Client: What is the target, and where is the site?

Consultant: It is a ferritin/DPS domain-containing protein from Robinsoniella, possibly just one domain of it. The site is a surface of helices and neighboring loops, mixing aromatic, small and charged side chains.

Client: The binder is a nanobody, and these are the starting sequences.

Target: MMQNNSGSTRPVANPDPYPPIKVSRKNPYYAEMLYPAIRAQESEMTAITTYLYQHWILSDRFSDLGKTLMAISKVEMFHLYTIGELITMLGGDPKLANNACECWNADAIDYCQEVHHILAANIASEEGAAAFYQQTAKEIKDPCVSAVLNRLALDEILHVQIFREFLESDKRSV

Starting binder: DVQLQASGGGSVQAGGSLRLSCVASQNIFKNYPAGWYRQVPGSQRERVALIGSDTTYYAGSVEGRFTISRDNAKNSIYLQMNNLKPEDSAVYYCRADIFRFYWGQGTQVTVSS

Predicted complex (target, then binder):
Amino acid sequence: MMQNNSGSTRPVANPDPYPPIKVSRKNPYYAEMLYPAIRAQESEMTAITTYLYQHWILSDRFSDLGKTLMAISKVEMFHLYTIGELITMLGGDPKLANNACECWNADAIDYCQEVHHILAANIASEEGAAAFYQQTAKEIKDPCVSAVLNRLALDEILHVQIFREFLESDKRSV
Amino acid sequence: DVQLQASGGGSVQAGGSLRLSCVASQNIFKNYPAGWYRQVPGSQRERVALIGSDTTYYAGSVEGRFTISRDNAKNSIYLQMNNLKPEDSAVYYCRADIFRFYWGQGTQVTVSS
């Protein structure tokens, strides 16, 4: 389980425990509903890699933001793992390729280096992910799956809050 | 940003047919799940049909009467609605599922008895 308290920066995961990663029964229909979270150009894989890139290019000037981005990328890595587990248990294939067999690749990464753009884009992406997890949890009738998705949404909501706080702090610092 | 344009609604007598169309501004339907939803005023939107990789899914109330399909060359999905009933009257929306939801503006279907 991802531990969100490093003792050096803010928590980057919701404090509630993650529920067990399990499903009530196989349901390839529910696997189809989860595929976007790992296959889309705005997916968990994209969040992981984009936040790592941003950590590398921002850490010299924005040390706290750089550390926070790395920590958040690890939370998104756990989200990717979790969704891959659910897809597999539901009878799907967690390969990182869309329905046309086009593999996920680095063109998905946002290589912008300007911090205001970075924070605004990250907020928008996290809001989209939170809404996706919340709505998908409502549409899926498997309570085990729904509980996991709702819990992942709590992390995304926290990430929105964190990036907003950095955006407000940066406006004052400029 | 992805924009979806739904069309094909209208009025029809019970037992009739309609075909709804949804065109995306970007080439997305070949790559990602998409579906049709409907909403009666005062109710939440309900899923009517979903098209994934090689499979389709239908709500029980429409199975055997409705068919979802995809034309990747036209970047479009369709809903063929046969043997329509008054309870099928609703605003029909298309949605694309790309780790966020993109909705069409809706198209009205009215089935008179």
């Amino acid at each position: 389980m991802m531990q969100n308290n490093s003792g050096s920066t803010r928590p980057v995961a919701n404090p509630d425990p993650y529920p067990p990663i399990k499903v009530s029964r196989k349901n390839p229909y529910y696997a189809e509903m989860l595929y976007p979270a790992i296959r889309a150009q705005e997916s968990e894989m994209t969040a992981i890699t984009t936040y790592l890139y941003q950590h590398w290019i921002l850490s010299d000037r924005f040390s706290d933001l750089g550390k926070t981005l790395m920590a958040i990328s690890k939370v998104e890595m756990f989200h990717l793992y979790t969704i891959g587990e659910l897809i597999t248990m539901l009878g799907g294939d967690p390969k990182l390729a869309n329905n046309a067999c086009e593999c996920w690749n680095a063109d998905a990464i946002d290589y912008c280096q300007e911090v205001h753009h970075i924070l605004a884009a990250n907020i928008a992406s996290e809001e989209g992910a939170a809404a996706f997890y919340q709505q998908t949890a409502k549409e899926i009738k498997d309570p085990c799956v729904s509980a996991v998705l709702n819990r992942l949404a709590l992390d995304e909501i926290l990430h929105v809050q964190i990036f907003r706080e950095f955006l407000e702090s940066d406006k004052r610092s400029v | 940003d992805v924009q979806l344009q739904a069309s094909g609604g209208g009025s029809v007598q019970a037992g009739g047919s309609l075909r709804l169309s949804c065109v995306a501004s970007q080439n997305i339907f070949k790559n990602y799940p998409a579906g049709w939803y409907r909403q009666v005023p005062g109710s939440q939107r309900e899923r009517v049909a979903l098209i994934g990789s090689d499979t389709t899914y239908y709500a029980g109330s429409v199975e055997g009467r409705f068919t979802i399909s995809r034309d990747n060359a036209k970047n479009s999905i369709y809903l063929q609605m046969n043997n329509l009933k008054p309870e099928d009257s609703a605003v029909y929306y298309c949605r694309a599922d790309i780790f966020r939801f993109y909705w069409g503006q809706g198209t009205q279907v009215t089935v008179s008895s």

Consultant: Nothing here is measured in a lab: the structures and the effect of every swap are computed. Numbering runs sequentially along each chain, not by an antibody scheme. The starting design has no reliable pose on the target.

Client: Is binding lower or higher after Tyr57Phe in CDR2 with Tyr102Arg in CDR3?

Consultant: Lower, by prediction. One swap removes a hydroxyl and the other trades a ring for a positive charge. Neither design docks convincingly, so contacts offer no explanation. The start remains the working design.

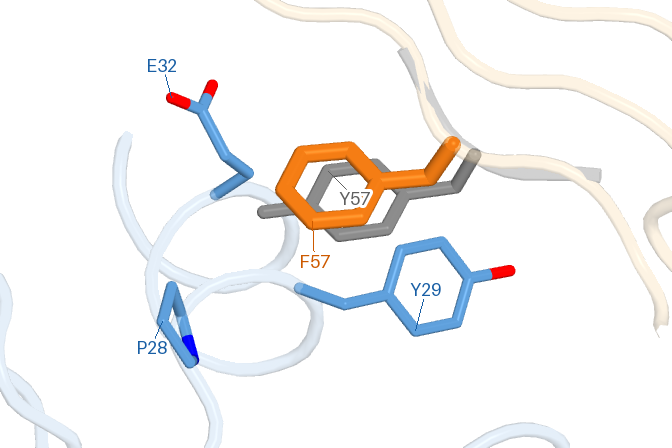
Tyr57Phe near target Pro28, Tyr29 and Glu32, with the old side chain gray, the new one orange and target residues blue. Here and below, any dashes link polar atoms that lie close in one sampled model; the description keeps to bonds found in a majority of the models.

Client: What happens if we go with Arg100Val and Phe101Asn in CDR3?

Consultant: Predicted binding gets weaker. The loop gives up a charge and an aromatic ring together, and with the pose still uncertain, neither loss can be singled out.

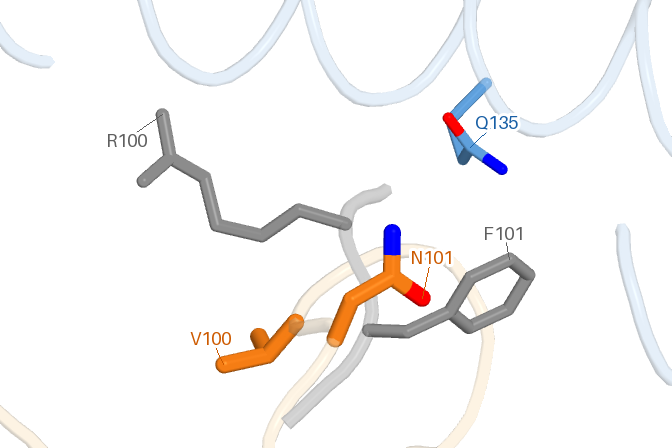
Arg100Val and Phe101Asn with target Gln135, the old binder laid onto the new pose.

Client: Would Tyr57Pro bind better or worse than the working design?

Consultant: It is expected to bind worse. Proline removes the ring and constrains the CDR2 backbone, but there is no dependable interface to show whether either matters.

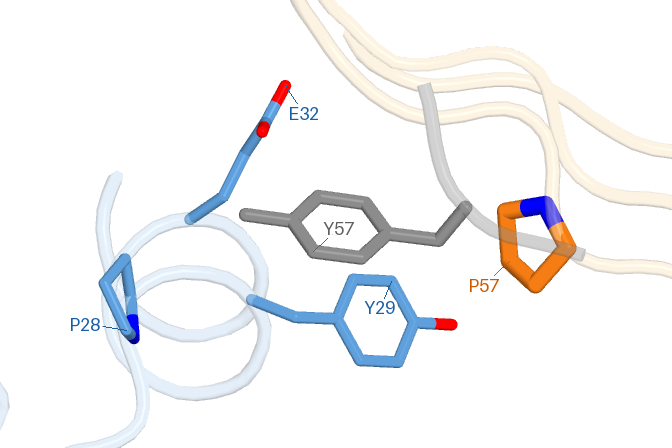
Tyr57Pro with target Pro28, Tyr29 and Glu32.

Client: How should Leu50Gly plus Tyr57Pro, both in CDR2, be ranked?

Consultant: Level with the working design in the predictions, so we keep the start. Glycine's flexibility may offset the proline, though that is a guess while the pose stays unsettled.

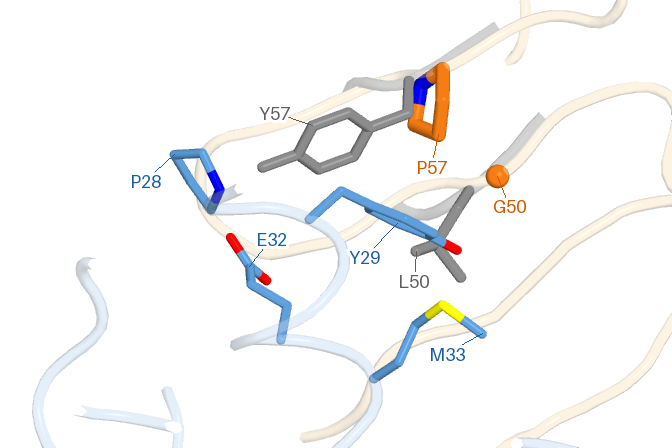
Tyr57Pro and Leu50Gly with target Pro28, Tyr29, Glu32 and Met33.

Client: With Tyr32Trp in CDR1 and Ser53Tyr in CDR2, does the binder hold on any differently?

Consultant: Yes, its modelled hold weakens. Both swaps add aromatic bulk, yet the binder still finds no clear place to sit.

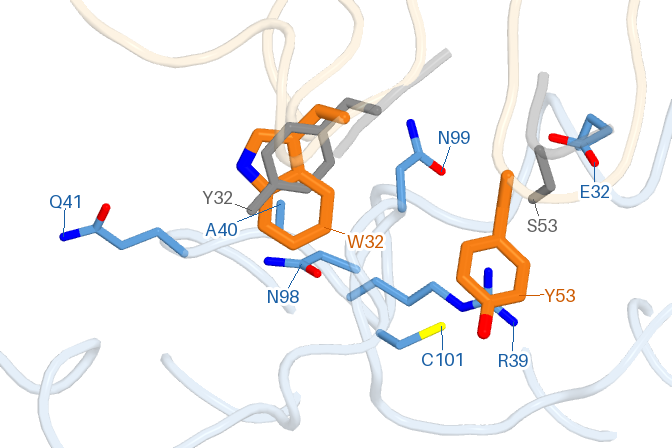
Ser53Tyr and Tyr32Trp with target residues including Glu32, Arg39, Ala40 and Asn99.

Client: Is binding lower or higher after Arg100Ile alone?

Consultant: It is predicted to be lower. Both rounds that put a branched, nonpolar residue at this CDR3 position fare worse, hinting that arginine suits it better. No trustworthy contacts say why.

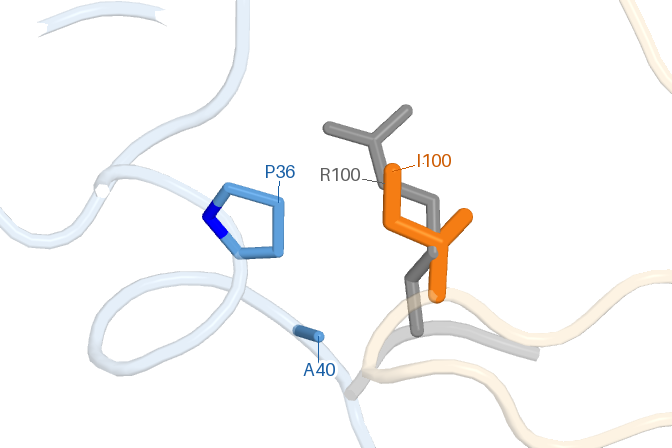
Arg100Ile with target Pro36 and Ala40, the old binder laid onto the new pose.

Client: What happens with Lys30Arg in CDR1 and Tyr57Arg in CDR2?

Consultant: Computed binding weakens. The first swap keeps a positive charge, while the second adds one in place of a ring. The pose remains doubtful and their effects cannot be separated.

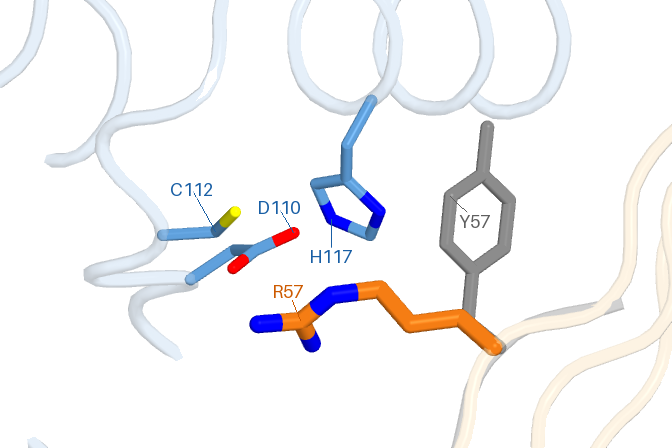
Tyr57Arg with target Asp110, Cys112 and His117, the old binder laid onto the new pose.

Client: Would Tyr32Ile bind better or worse?

Consultant: Worse, the prediction says. This CDR1 position loses its ring and hydroxyl, again with no firm pose to interpret. We still have the starting sequence.

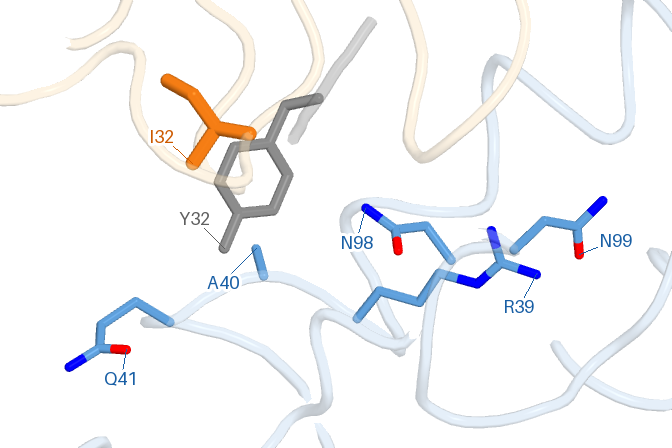
Tyr32Ile with target Arg39, Ala40, Gln41, Asn98 and Asn99.

Client: How should Ile98Thr in CDR3 be ranked?

Consultant: Far above the working design in predicted binding, so it takes over. A credible pose now appears, in which binder Thr98 only grazes target Pro36, Ala40 and Phe132. Such light contact does not explain so large a gain. Threonine keeps isoleucine's branching but is smaller and polar, which may let CDR3 settle against the target.

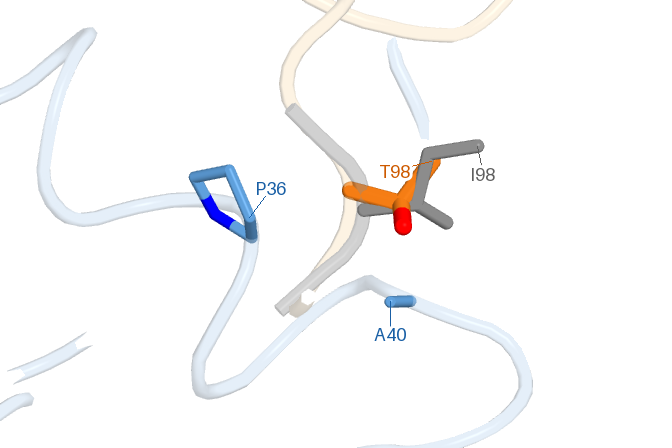
Ile98Thr with target Pro36 and Ala40.

Client: Does Asp54Ser in CDR2 change the binder's hold?

Consultant: Not really; the modelled hold is the same as before. Binder Asp54 has no consistent target contact, and serine merely brushes target Glu32. Little seems to depend on this charge here, and Asp54 stays.

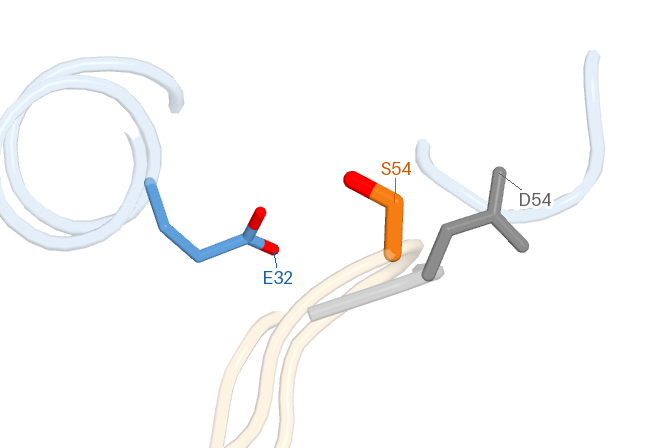
Asp54Ser with target Glu32.

Client: Is binding lower or higher after Leu50Lys in CDR2?

Consultant: Lower, as computed. Leucine rests against target Tyr29 and Glu32, whereas lysine only skims target Tyr29 and Met33. Binder Pro33 also leaves target Glu32 and Pro36, and binder Arg47 leaves target Met33. New contacts, from binder Tyr37 to target Glu139 and binder Thr55 to target Tyr29, do not make up for it. In this pose, a nonpolar side chain probably suits the target's ring better than a charged one, so Leu50 stays.

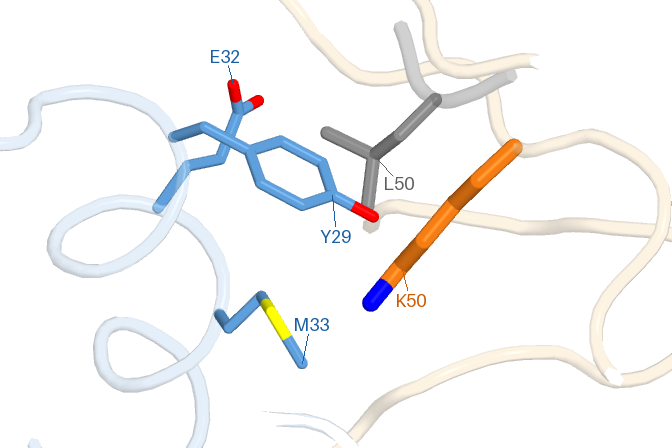
Leu50Lys with target Tyr29, Glu32 and Met33.

Client: What happens if we go with Phe99Leu in CDR3?

Consultant: Predicted binding gets weaker, so we keep phenylalanine. It nestles among target Pro36, Ala37, Glu42, Ala129 and Phe132, and also reaches Ser43, Glu44 and Tyr133. Leucine keeps the first group but not the second. A backbone hydrogen bond from binder Asn31 to target Asn99 disappears too, as does a salt bridge from binder Arg100 to target Glu42. Leucine's forked shape may fit this largely nonpolar pocket awkwardly and disturb the neighboring loops.

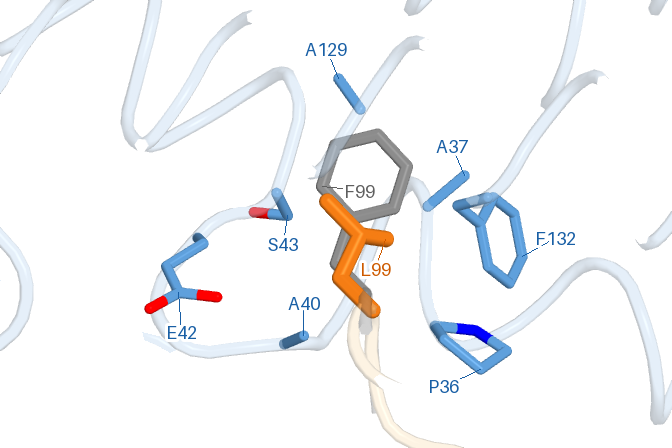
Phe99Leu with target residues including Pro36, Ala37, Glu42, Ala129 and Phe132.

Client: Would Phe29Leu in CDR1 with Thr55Gly in CDR2 bind better or worse?

Consultant: Better, by prediction, and both swaps enter the working design. Binder position 29 has no lasting target contact either way. Binder Thr55 hydrogen bonds to target Glu32, which glycine hardly touches. However, binder Asp54 now hydrogen bonds to target Tyr35 and makes a backbone hydrogen bond with target Glu32, despite bringing like charges close. Binder Lys30 loses its packing against target Ala100, and binder Pro33 against target Glu32. Glycine may let CDR2 reseat itself, but neither swap is tested alone.

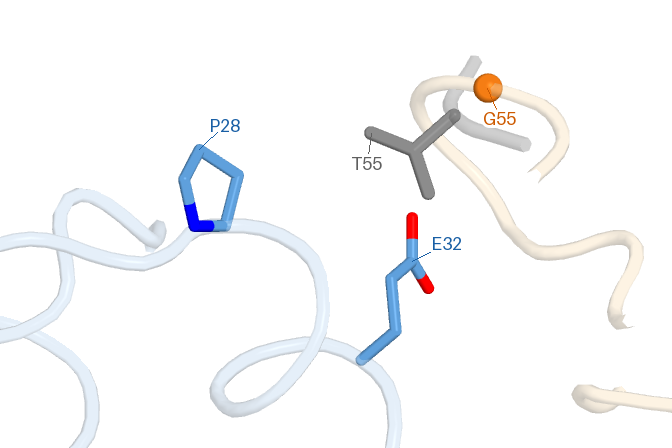
Thr55Gly with target Pro28 and Glu32.

Client: How should Gly52Val with Tyr57Lys, both in CDR2, be ranked?

Consultant: Far below the working design in predicted binding, so both are dropped. Glycine sits lightly by target Glu32 and Asn99, while valine presses against target Tyr29 and Glu32. Binder Tyr57 covers those same residues, but lysine keeps only Tyr29. Framework Arg47 loses its hydrogen bond to target Tyr29 and its packing against Tyr29 and Met33. Binder Ser53 gains a hydrogen bond to target Asn99, and binder Arg100 meets target Gly128. Added bulk, the missing ring or both may shift the binder on this helix.

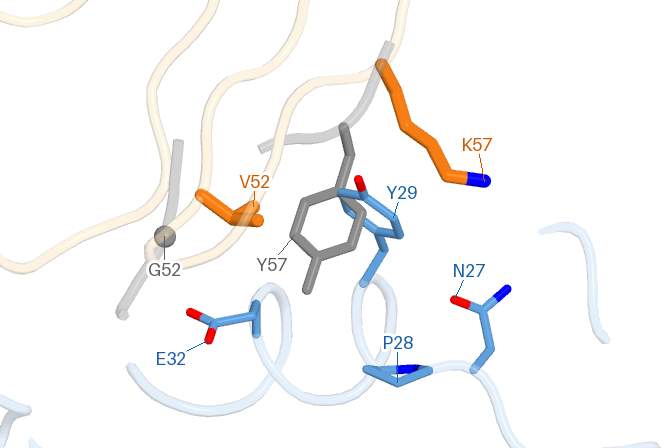
Tyr57Lys and Gly52Val with target Asn27, Pro28, Tyr29 and Glu32.

Client: With Asp97Trp and Phe99Ser in CDR3, does the binder hold on any differently?

Consultant: Yes, it is expected to lose much of its hold, and we keep neither. Aspartate just brushes target Pro36, whereas tryptophan lies against target Met33, Phe132, Thr136 and Glu139 and hydrogen bonds to Thr136. Serine, though, abandons phenylalanine's pocket and touches only target Gly128. Binder Phe101 leaves target Phe132, binder Asn31 leaves target Asn98, and binder Ser53 loses a hydrogen bond to target Glu32. Other contacts appear, including a salt bridge from binder Asp54 to target Arg39. The emptied pocket is a plausible cause, but tryptophan could also be displacing the binder.

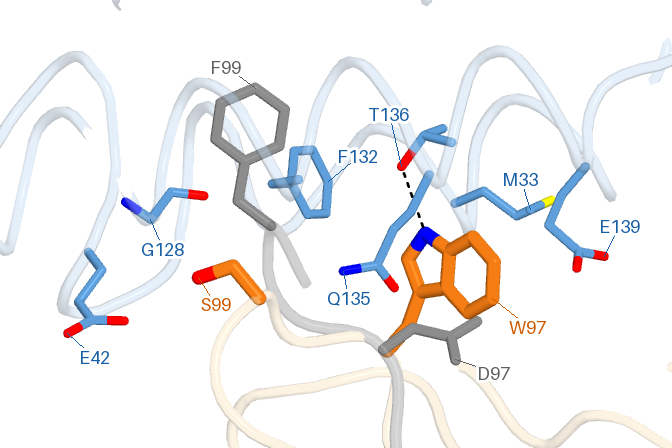
Phe99Ser and Asp97Trp with target residues including Met33, Gly128, Phe132, Thr136 and Glu139, the old binder laid onto the new pose.

Client: Is binding lower or higher after Lys30Arg in CDR1 with Phe99Met in CDR3?

Consultant: Predicted binding is higher, and both swaps are kept. Lysine only grazes target Asn99 and Ala100, while arginine rests on Ala100 and forms a salt bridge with target Glu102. Binder Thr98 gains a hydrogen bond to target Glu42. Methionine touches target Pro36, Ala37, Glu42, Ala129 and Phe132, just as leucine does, so phenylalanine's extra reach appears dispensable. The unbranched chain may fit more easily, or arginine may supply the gain. Its earlier pairing with Tyr57Arg, in a design without a settled pose, cannot decide this.

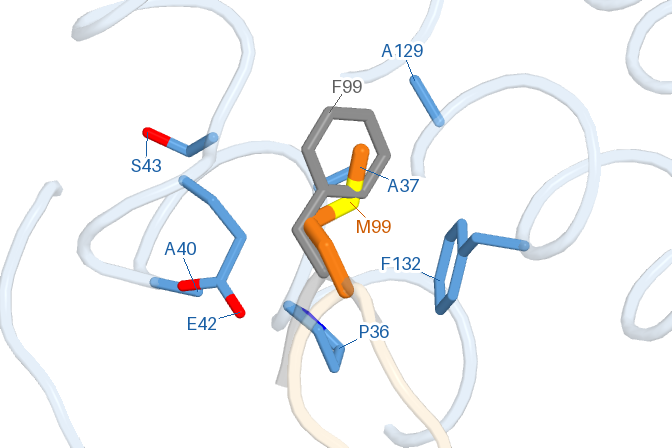
Phe99Met with target residues including Pro36, Ala37, Glu42, Ala129 and Phe132.

Client: Which design comes out best overall?

Consultant: This one, carrying Phe29Leu, Lys30Arg, Thr55Gly, Ile98Thr and Phe99Met. It is predicted to bind far better than the start, with a confidently modelled interface.

Final binder: DVQLQASGGGSVQAGGSLRLSCVASQNILRNYPAGWYRQVPGSQRERVALIGSDGTYYAGSVEGRFTISRDNAKNSIYLQMNNLKPEDSAVYYCRADTMRFYWGQGTQVTVSS

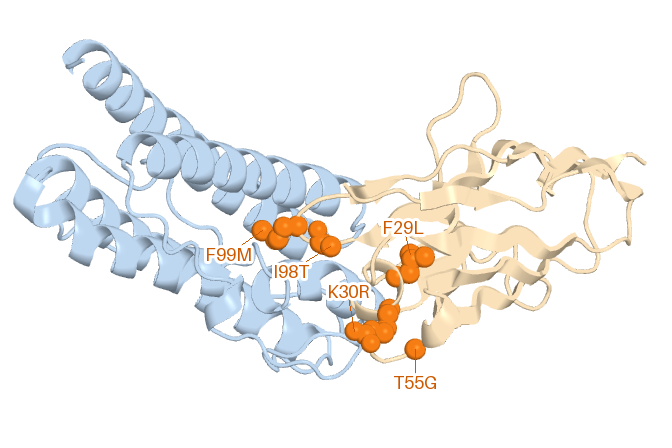
The whole final complex, with the target pale blue, the binder pale orange and side chains that differ from the start as orange spheres.

Client: What does this target want from a binder?

Consultant: In CDR3, the predictions favor a small polar threonine at 98, the clearest single gain, beside target Glu42. Position 99 suits methionine or phenylalanine in the pocket by target Pro36, Ala37, Ala129 and Phe132, while binder Phe101 covers target Phe132 and Gln135.

Around target Tyr29 and Glu32, they favor nonpolar Leu50, aromatic Tyr57 and hydrogen bonds from binder Ser53 and Asp54, with glycine at 52 and 55, though neither glycine is tested alone. At the edges, positive charges meet the target's acids: binder Arg30 pairs with Glu102, and binder Arg47 and Arg95 with Glu139. Binder Asn31 and Tyr32 make backbone hydrogen bonds with target Asn99.

The predictions argue against lysine at 50, leucine at 99, and the pairs Gly52Val with Tyr57Lys and Asp97Trp with Phe99Ser. They also disfavor isoleucine at 32 or 100 and proline alone at 57, on weaker evidence from before the pose settles. New contacts are worth little when established ones are lost in exchange.